Engineer: The target is pyridoxamine 5'-phosphate oxidase from Streptomyces.

Target sequence: MVQNDAFRALDRQECLRLLAKVPVGRVVYTRHALPAVLPVNFTLDPDASVVLRTSAASDLVRAIDGVVVAFEADEWHAATQSGWSVVVTGQAAVVTDPAEHDRLSESGPTSWMPIRDGVFVRIEPGMVTGREVIGARYSA

Starting nanobody: EVQLVESGGGVVQPGGSLRLSCVASRIDYILLLIAWYRQTPGNQRDWLATISFGGNTSYADSVKGRFTVSRDNAKNTVYLQMNSLRPEDTALYYCRDFVTEYWGQGTLVTVSS

Modelled complex:
């Protein structure tokens, strides 16, 4: 069997294009000195920032506003043992510009779970890293 | 039911300063995302500044450098410091909670010699 390099590092543009393909990712942050992970619906803005919608009263907002966090999204195909993962590391901030809030209310992320009193959080794409697993694409 | 209450308005000379305050009517309501607006007769309300719970701010170009929004989370109070006031700053000033979309009655600022 010919050895196959099944892992490929993705550049920034590849990562951003892949992020646009899925509706859910995970925010990774620190809460009470412990790691916390929260699945969220998100979209990408044209400036490559990750935008999520959450409750203004949530512990998430209090923990991450003005703080550097990680955001991860992925997609996997078990039948071909292939897929990708992308991590965005950057500062999270609540959207404070009313024009941006209104625009995101019309065209930004929607939550699959009910959110009353929603606000938007933007994660700047400071560091974007990703990997692709190229599974059995050359196998029977 | 929650109401936002503005205070600190008054009459001031051009070049003067005022500090407005915004509080909630209920002690258990935490101000999270608060914006200041102003309105002159016959016009729509103009956005001035916004502050998040963590202290991130944004400002309209018309007031940048003269107005400062701030907060004291221990007192659950948001402030608007207005410096170098001009006659065109005469308006009714409101705070707005993006969460509830409530507007208060406003506090009047008059800048005149």

Analyst: Every structure and every effect on binding here comes from computation, not experiment.

Engineer: How does the first trial, p.Leu33Trp with p.Phe53Gln in the binder, change affinity?

Analyst: It probably lowers it, so the starting design remains the reference. Leu33 in CDR1 rests against target Val94, and Phe53 in CDR2 against target Arg62. The variant has no reliable pose, and neither change can be blamed alone.

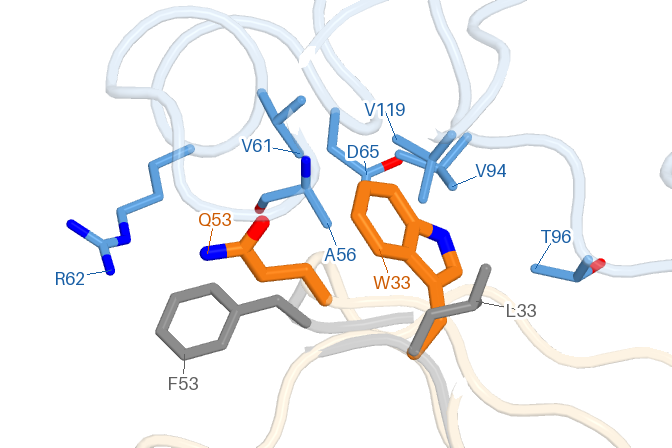
Changes p.Leu33Trp and p.Phe53Gln are overlaid on the earlier pose, with old side chains gray, new ones orange and target residues, including Arg62 and Val94, blue. Dashes in these pictures mark polar contacts in a single prediction; the description keeps to bonds found in a majority of the models.

Engineer: What is the expected effect of p.Leu32Phe with p.Thr50Ser?

Analyst: They are expected to enhance binding, and both enter the reference. In CDR1, Leu32 only grazes the target, whereas Phe32 lies against target Arg62. In CDR2, Ser50 keeps threonine's packing on target Thr96 and its hydrogen bond to that backbone. The ring may supply the gain, but it is not tested alone.

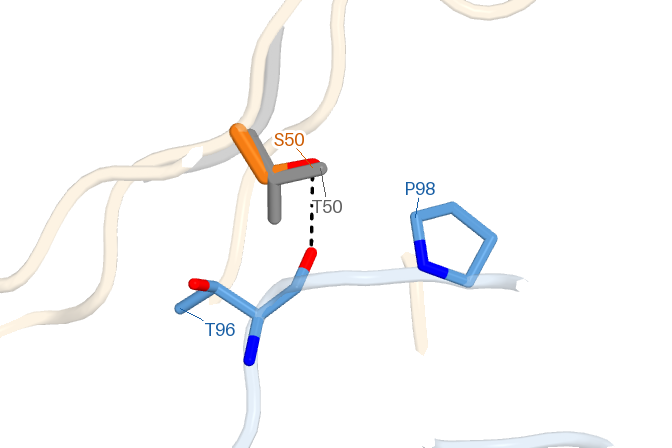
Change p.Thr50Ser is shown with target Thr96 and Pro98.

Engineer: Will p.Ile51Phe let the binder engage more strongly?

Analyst: No, far less strongly, by prediction, so Ile51 stays. This CDR2 residue hardly reaches target Thr96, yet phenylalanine leaves no dependable pose. The contacts do not explain the loss.

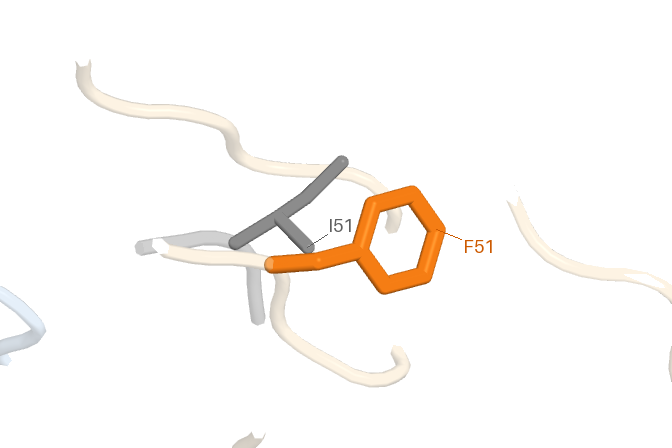
Change p.Ile51Phe is shown with no target residue close enough to draw.

Engineer: How does p.Phe32Tyr change affinity?

Analyst: It probably raises it, and Tyr32 joins the reference. The ring now sits against target Ala56 and Ala57, and a hydrogen bond replaces the packing on target Arg62. Tyrosine's ring and hydroxyl plausibly suit this mix of nonpolar and charged neighbours.

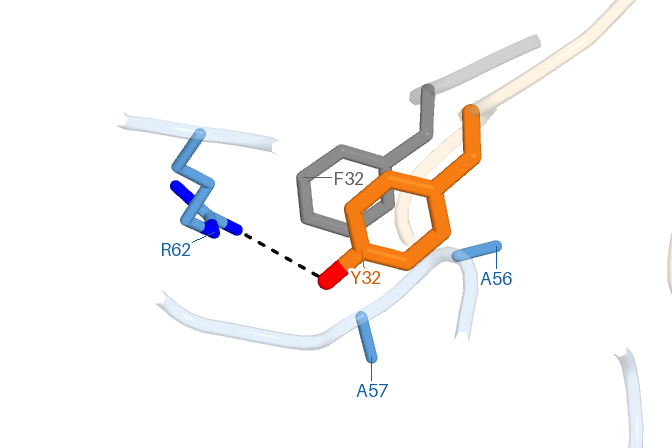
Change p.Phe32Tyr is shown with target Ala56, Ala57 and Arg62.

Engineer: What should I expect from p.Ser52Gly with p.Ser58Tyr?

Analyst: Greatly diminished predicted binding, so both CDR2 serines stay. Ser52 hydrogen-bonds to target Asp65 and touches target Val94, while Ser58 bonds to and packs against target Thr96. The variant cannot be placed reliably. Glycine removes a hydroxyl and tyrosine moves one much farther out, so either could be responsible.

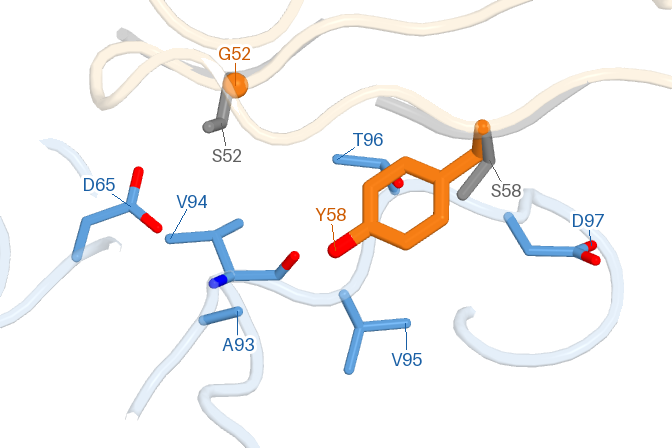
Changes p.Ser52Gly and p.Ser58Tyr are overlaid on the earlier pose near target Asp65, Val94 and Thr96.

Engineer: Will p.Phe98Leu with p.Val99Ala, in CDR3, strengthen engagement?

Analyst: Yes, in the prediction, and both are carried forward. Leu98 still meets target Pro98 and His101, and its backbone now hydrogen-bonds to that histidine. Ala99 keeps contact with target Asp117 and adds a backbone-to-backbone bond with target Gly118. Smaller side chains may let the loop settle closer, though the credit cannot be divided. Elsewhere, binder Leu33 reaches target Val119 and binder Tyr37 reaches target Pro98, while CDR2 loses some contacts and gains a bond from Asn56 to target Asp65.

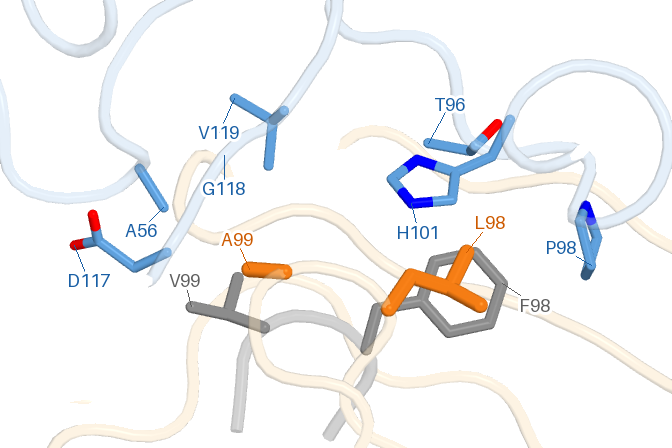
Changes p.Phe98Leu and p.Val99Ala are shown with target Pro98, His101, Asp117 and Gly118.

Engineer: How does p.Leu98Gly affect affinity?

Analyst: It probably lowers it sharply, so Leu98 stays. Glycine loses the hold on target Pro98 and His101, and the salt bridge from binder Arg96 to target Asp102 goes too, as does some packing by binder Leu33 and Tyr37. New hydrogen bonds elsewhere do not compensate, suggesting that leucine is a hydrophobic anchor.

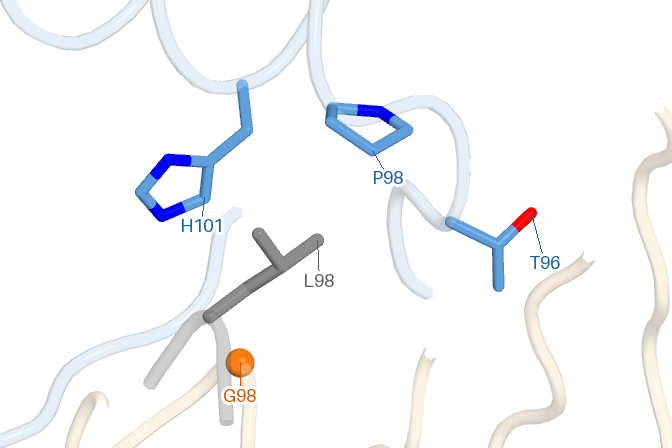
Change p.Leu98Gly is shown with target Thr96, Pro98 and His101.

Engineer: What is the expected effect of p.Leu33His with p.Ser52Thr?

Analyst: Binding is expected to fall steeply, and neither is kept. In the reference, Leu33 lies across target Val94, Thr96 and Val119, and Ser52 bonds to target Asp65. No trustworthy pose emerges for the variant. Polar histidine may suit that largely nonpolar patch poorly, but this trial cannot separate the changes.

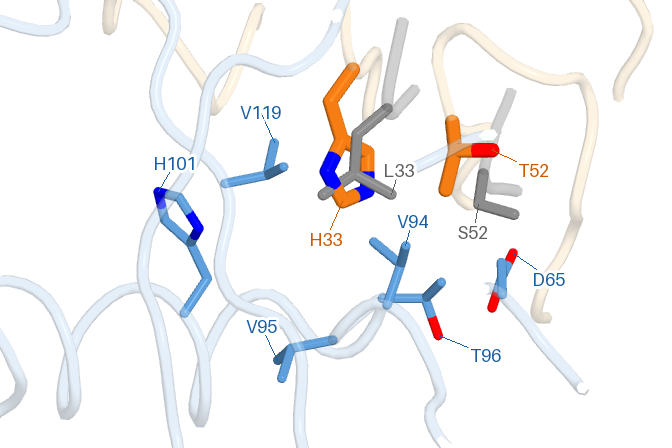
Changes p.Leu33His and p.Ser52Thr are shown with target Asp65, Val94, Thr96 and Val119.

Engineer: Will p.Asn56Lys make the binder hold more strongly?

Analyst: No, it is predicted to hold about as strongly, and the reference stands. Lysine gives up this CDR2 position's hydrogen bond to target Asp65 and only brushes it, despite their opposite charges. That bond appears dispensable.

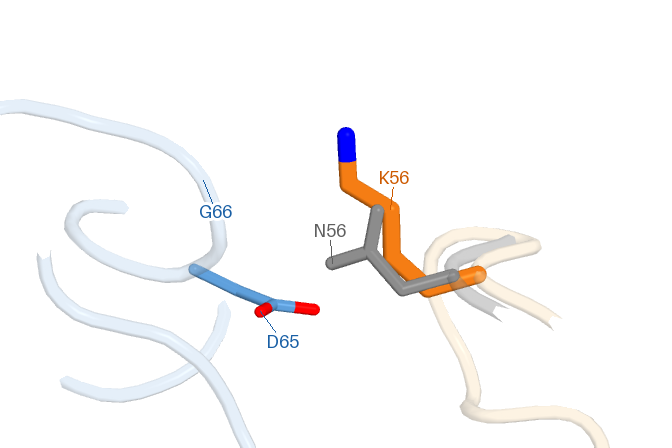
Change p.Asn56Lys is shown with target Asp65 and Gly66.

Engineer: How does p.Ala99Tyr change affinity?

Analyst: It probably lowers it greatly, so Ala99 stays. Alanine fits against target Asp117 with its backbone bonded to target Gly118, whereas tyrosine yields no credible pose. There may be too little room for a ring.

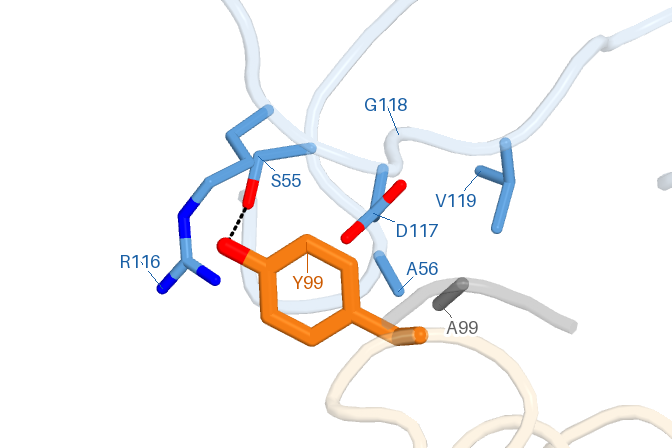
Change p.Ala99Tyr is shown with target Ala56, Asp117 and Gly118.

Engineer: And the expected effect of p.Ala99Asp?

Analyst: It is expected to diminish binding and is dropped. Aspartate touches target Ala56 and Val119 and bonds to the backbone of target Gly118, but neither it nor binder Thr100 packs against target Asp117 now. Repulsion between the two aspartates is a possible cause.

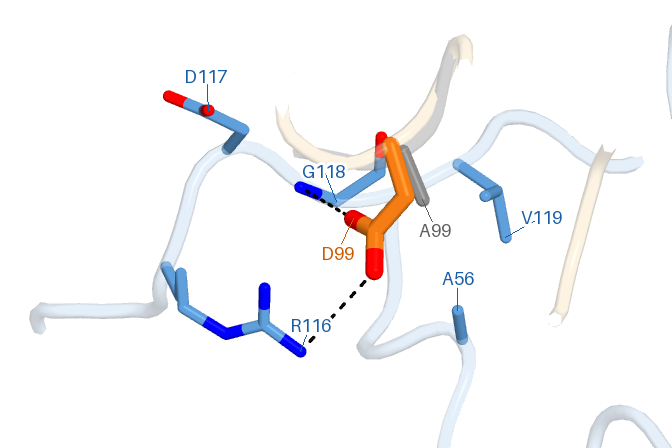
Change p.Ala99Asp is shown with target Ala56, Asp117, Gly118 and Val119.

Engineer: Will reverting with p.Ser50Thr and p.Ala99Val strengthen engagement?

Analyst: No, modelled binding is about the same, so the reference holds. Thr50 makes serine's contacts with target Thr96. Val99 meets target Ala56 and Asp117 but lacks the bond to target Gly118, and binder Leu33 and Thr100 lose some packing. These differences seem to roughly balance.

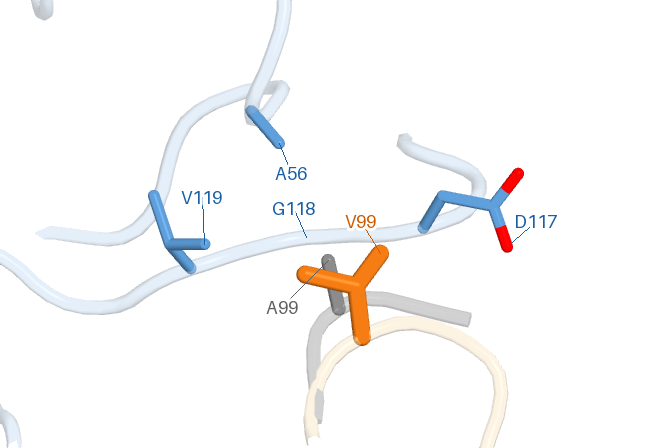
Change p.Ala99Val is shown with target Ala56, Asp117 and Gly118.

Engineer: How do p.Tyr29Ser and p.Ser52Thr change affinity?

Analyst: They probably raise it, and both enter the reference. Binder position 29 has no lasting target contact before or after. Thr52 keeps the bond to target Asp65 and the contact with target Val94, and adds packing against that aspartate, although binder Ala99 loses its bond to target Gly118. The extra methyl may help, but an indirect effect of Ser29 is possible. Since Thr52 is tolerated here, His33 becomes the likelier cause of that earlier pair's loss.

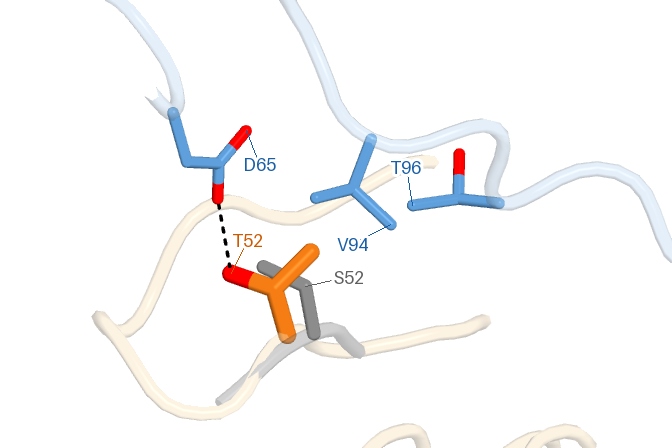
Change p.Ser52Thr is shown with target Asp65, Val94 and Thr96.

Engineer: What is expected of p.Ala99Val alone?

Analyst: Weaker predicted binding, so it is not kept. Ala99 now only skims the target, while valine presses against target Ala56 and Asp117. However, binder Leu33 loses target Val119 and binder Thr100 loses target Asp117. In this background, the branched side chain may gain contact at its neighbours' expense.

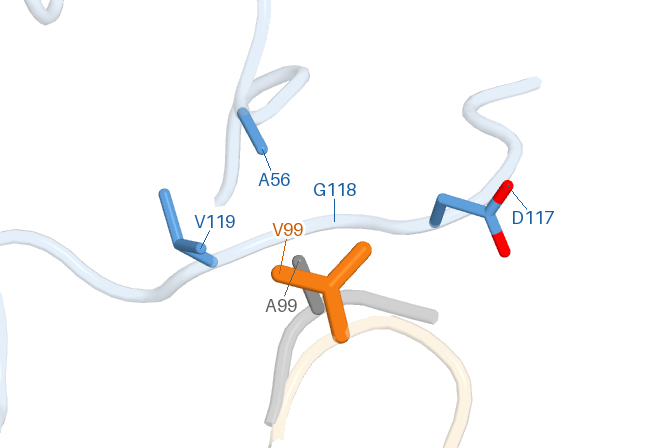
Change p.Ala99Val is shown with target Ala56, Asp117 and Val119.

Engineer: Will p.Leu33Tyr with p.Leu98Phe let it engage more strongly?

Analyst: No, far less strongly in the prediction, so both leucines stay. Leu33 covers target Val94, Thr96 and Val119, and Leu98 covers target Pro98 and His101. The variant has no convincing pose. Earlier designs accommodate Phe98, which casts suspicion on the bulk of Tyr33 without isolating it.

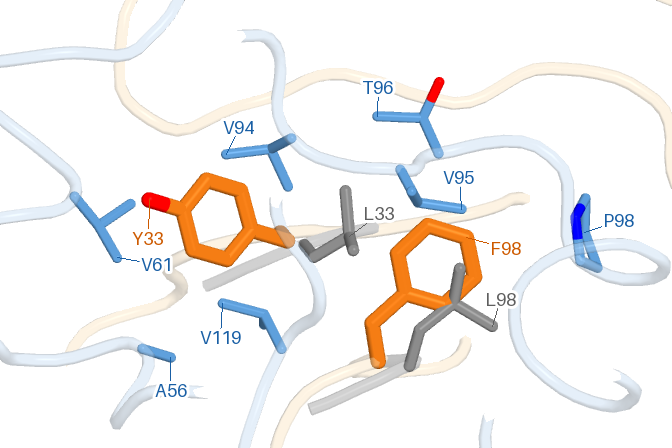
Changes p.Leu33Tyr and p.Leu98Phe are shown with target Val94, Thr96, Pro98 and Val119.

Engineer: How does p.Ala99Tyr change affinity in the present reference?

Analyst: It probably lowers it greatly again, and is discarded. Even with alanine only lightly touching target Ala56 and the stretch from Arg116 to Val119, tyrosine gives no reliable pose. Light contact apparently does not mean spare room.

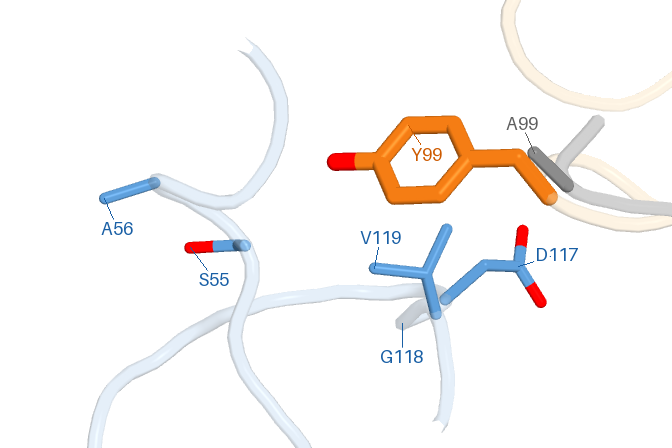
Change p.Ala99Tyr is shown with target Ala56, Asp117, Gly118 and Val119.

Engineer: Which design is best overall?

Analyst: The one carrying p.Tyr29Ser, p.Leu32Tyr, p.Thr50Ser, p.Ser52Thr, p.Phe98Leu and p.Val99Ala. It is predicted to bind far better than the start, with a confidently modelled interface.

Final sequence: EVQLVESGGGVVQPGGSLRLSCVASRIDSILYLIAWYRQTPGNQRDWLASITFGGNTSYADSVKGRFTVSRDNAKNTVYLQMNSLRPEDTALYYCRDLATEYWGQGTLVTVSS

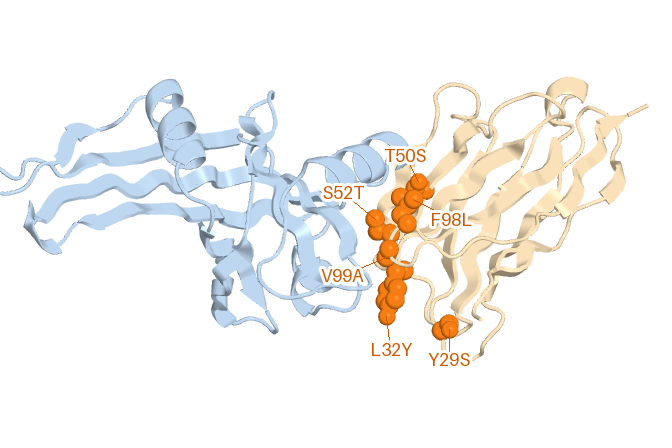
The whole final complex shows the target in pale blue and the binder in pale orange, with side chains that differ from the start as orange spheres.

Engineer: What does this target want from a binder?

Analyst: The predictions favor leucine at binder position 33, over target Val94, Thr96 and Val119, and at position 98, against target Pro98 and His101. Framework Tyr37 and Trp47 also cover that proline. Aromatics suit the patch at target Ala56, Ala57 and Arg62, with binder Tyr32 on the alanines and Phe53 on the arginine.

They also favor small hydroxyl side chains in CDR2: Ser50 and Ser58 for target Thr96, and Thr52 for target Asp65. Binder Arg96 pairs with target Asp102, though binder Glu101 leaves a like charge nearby.

Binder position 99 does best with alanine, while valine depends on context, and aspartate and especially tyrosine fare poorly. The predictions also argue against glycine at binder position 98 and phenylalanine at 51. Ring-bearing side chains at 33 look unfavorable too, although that evidence comes only from paired changes.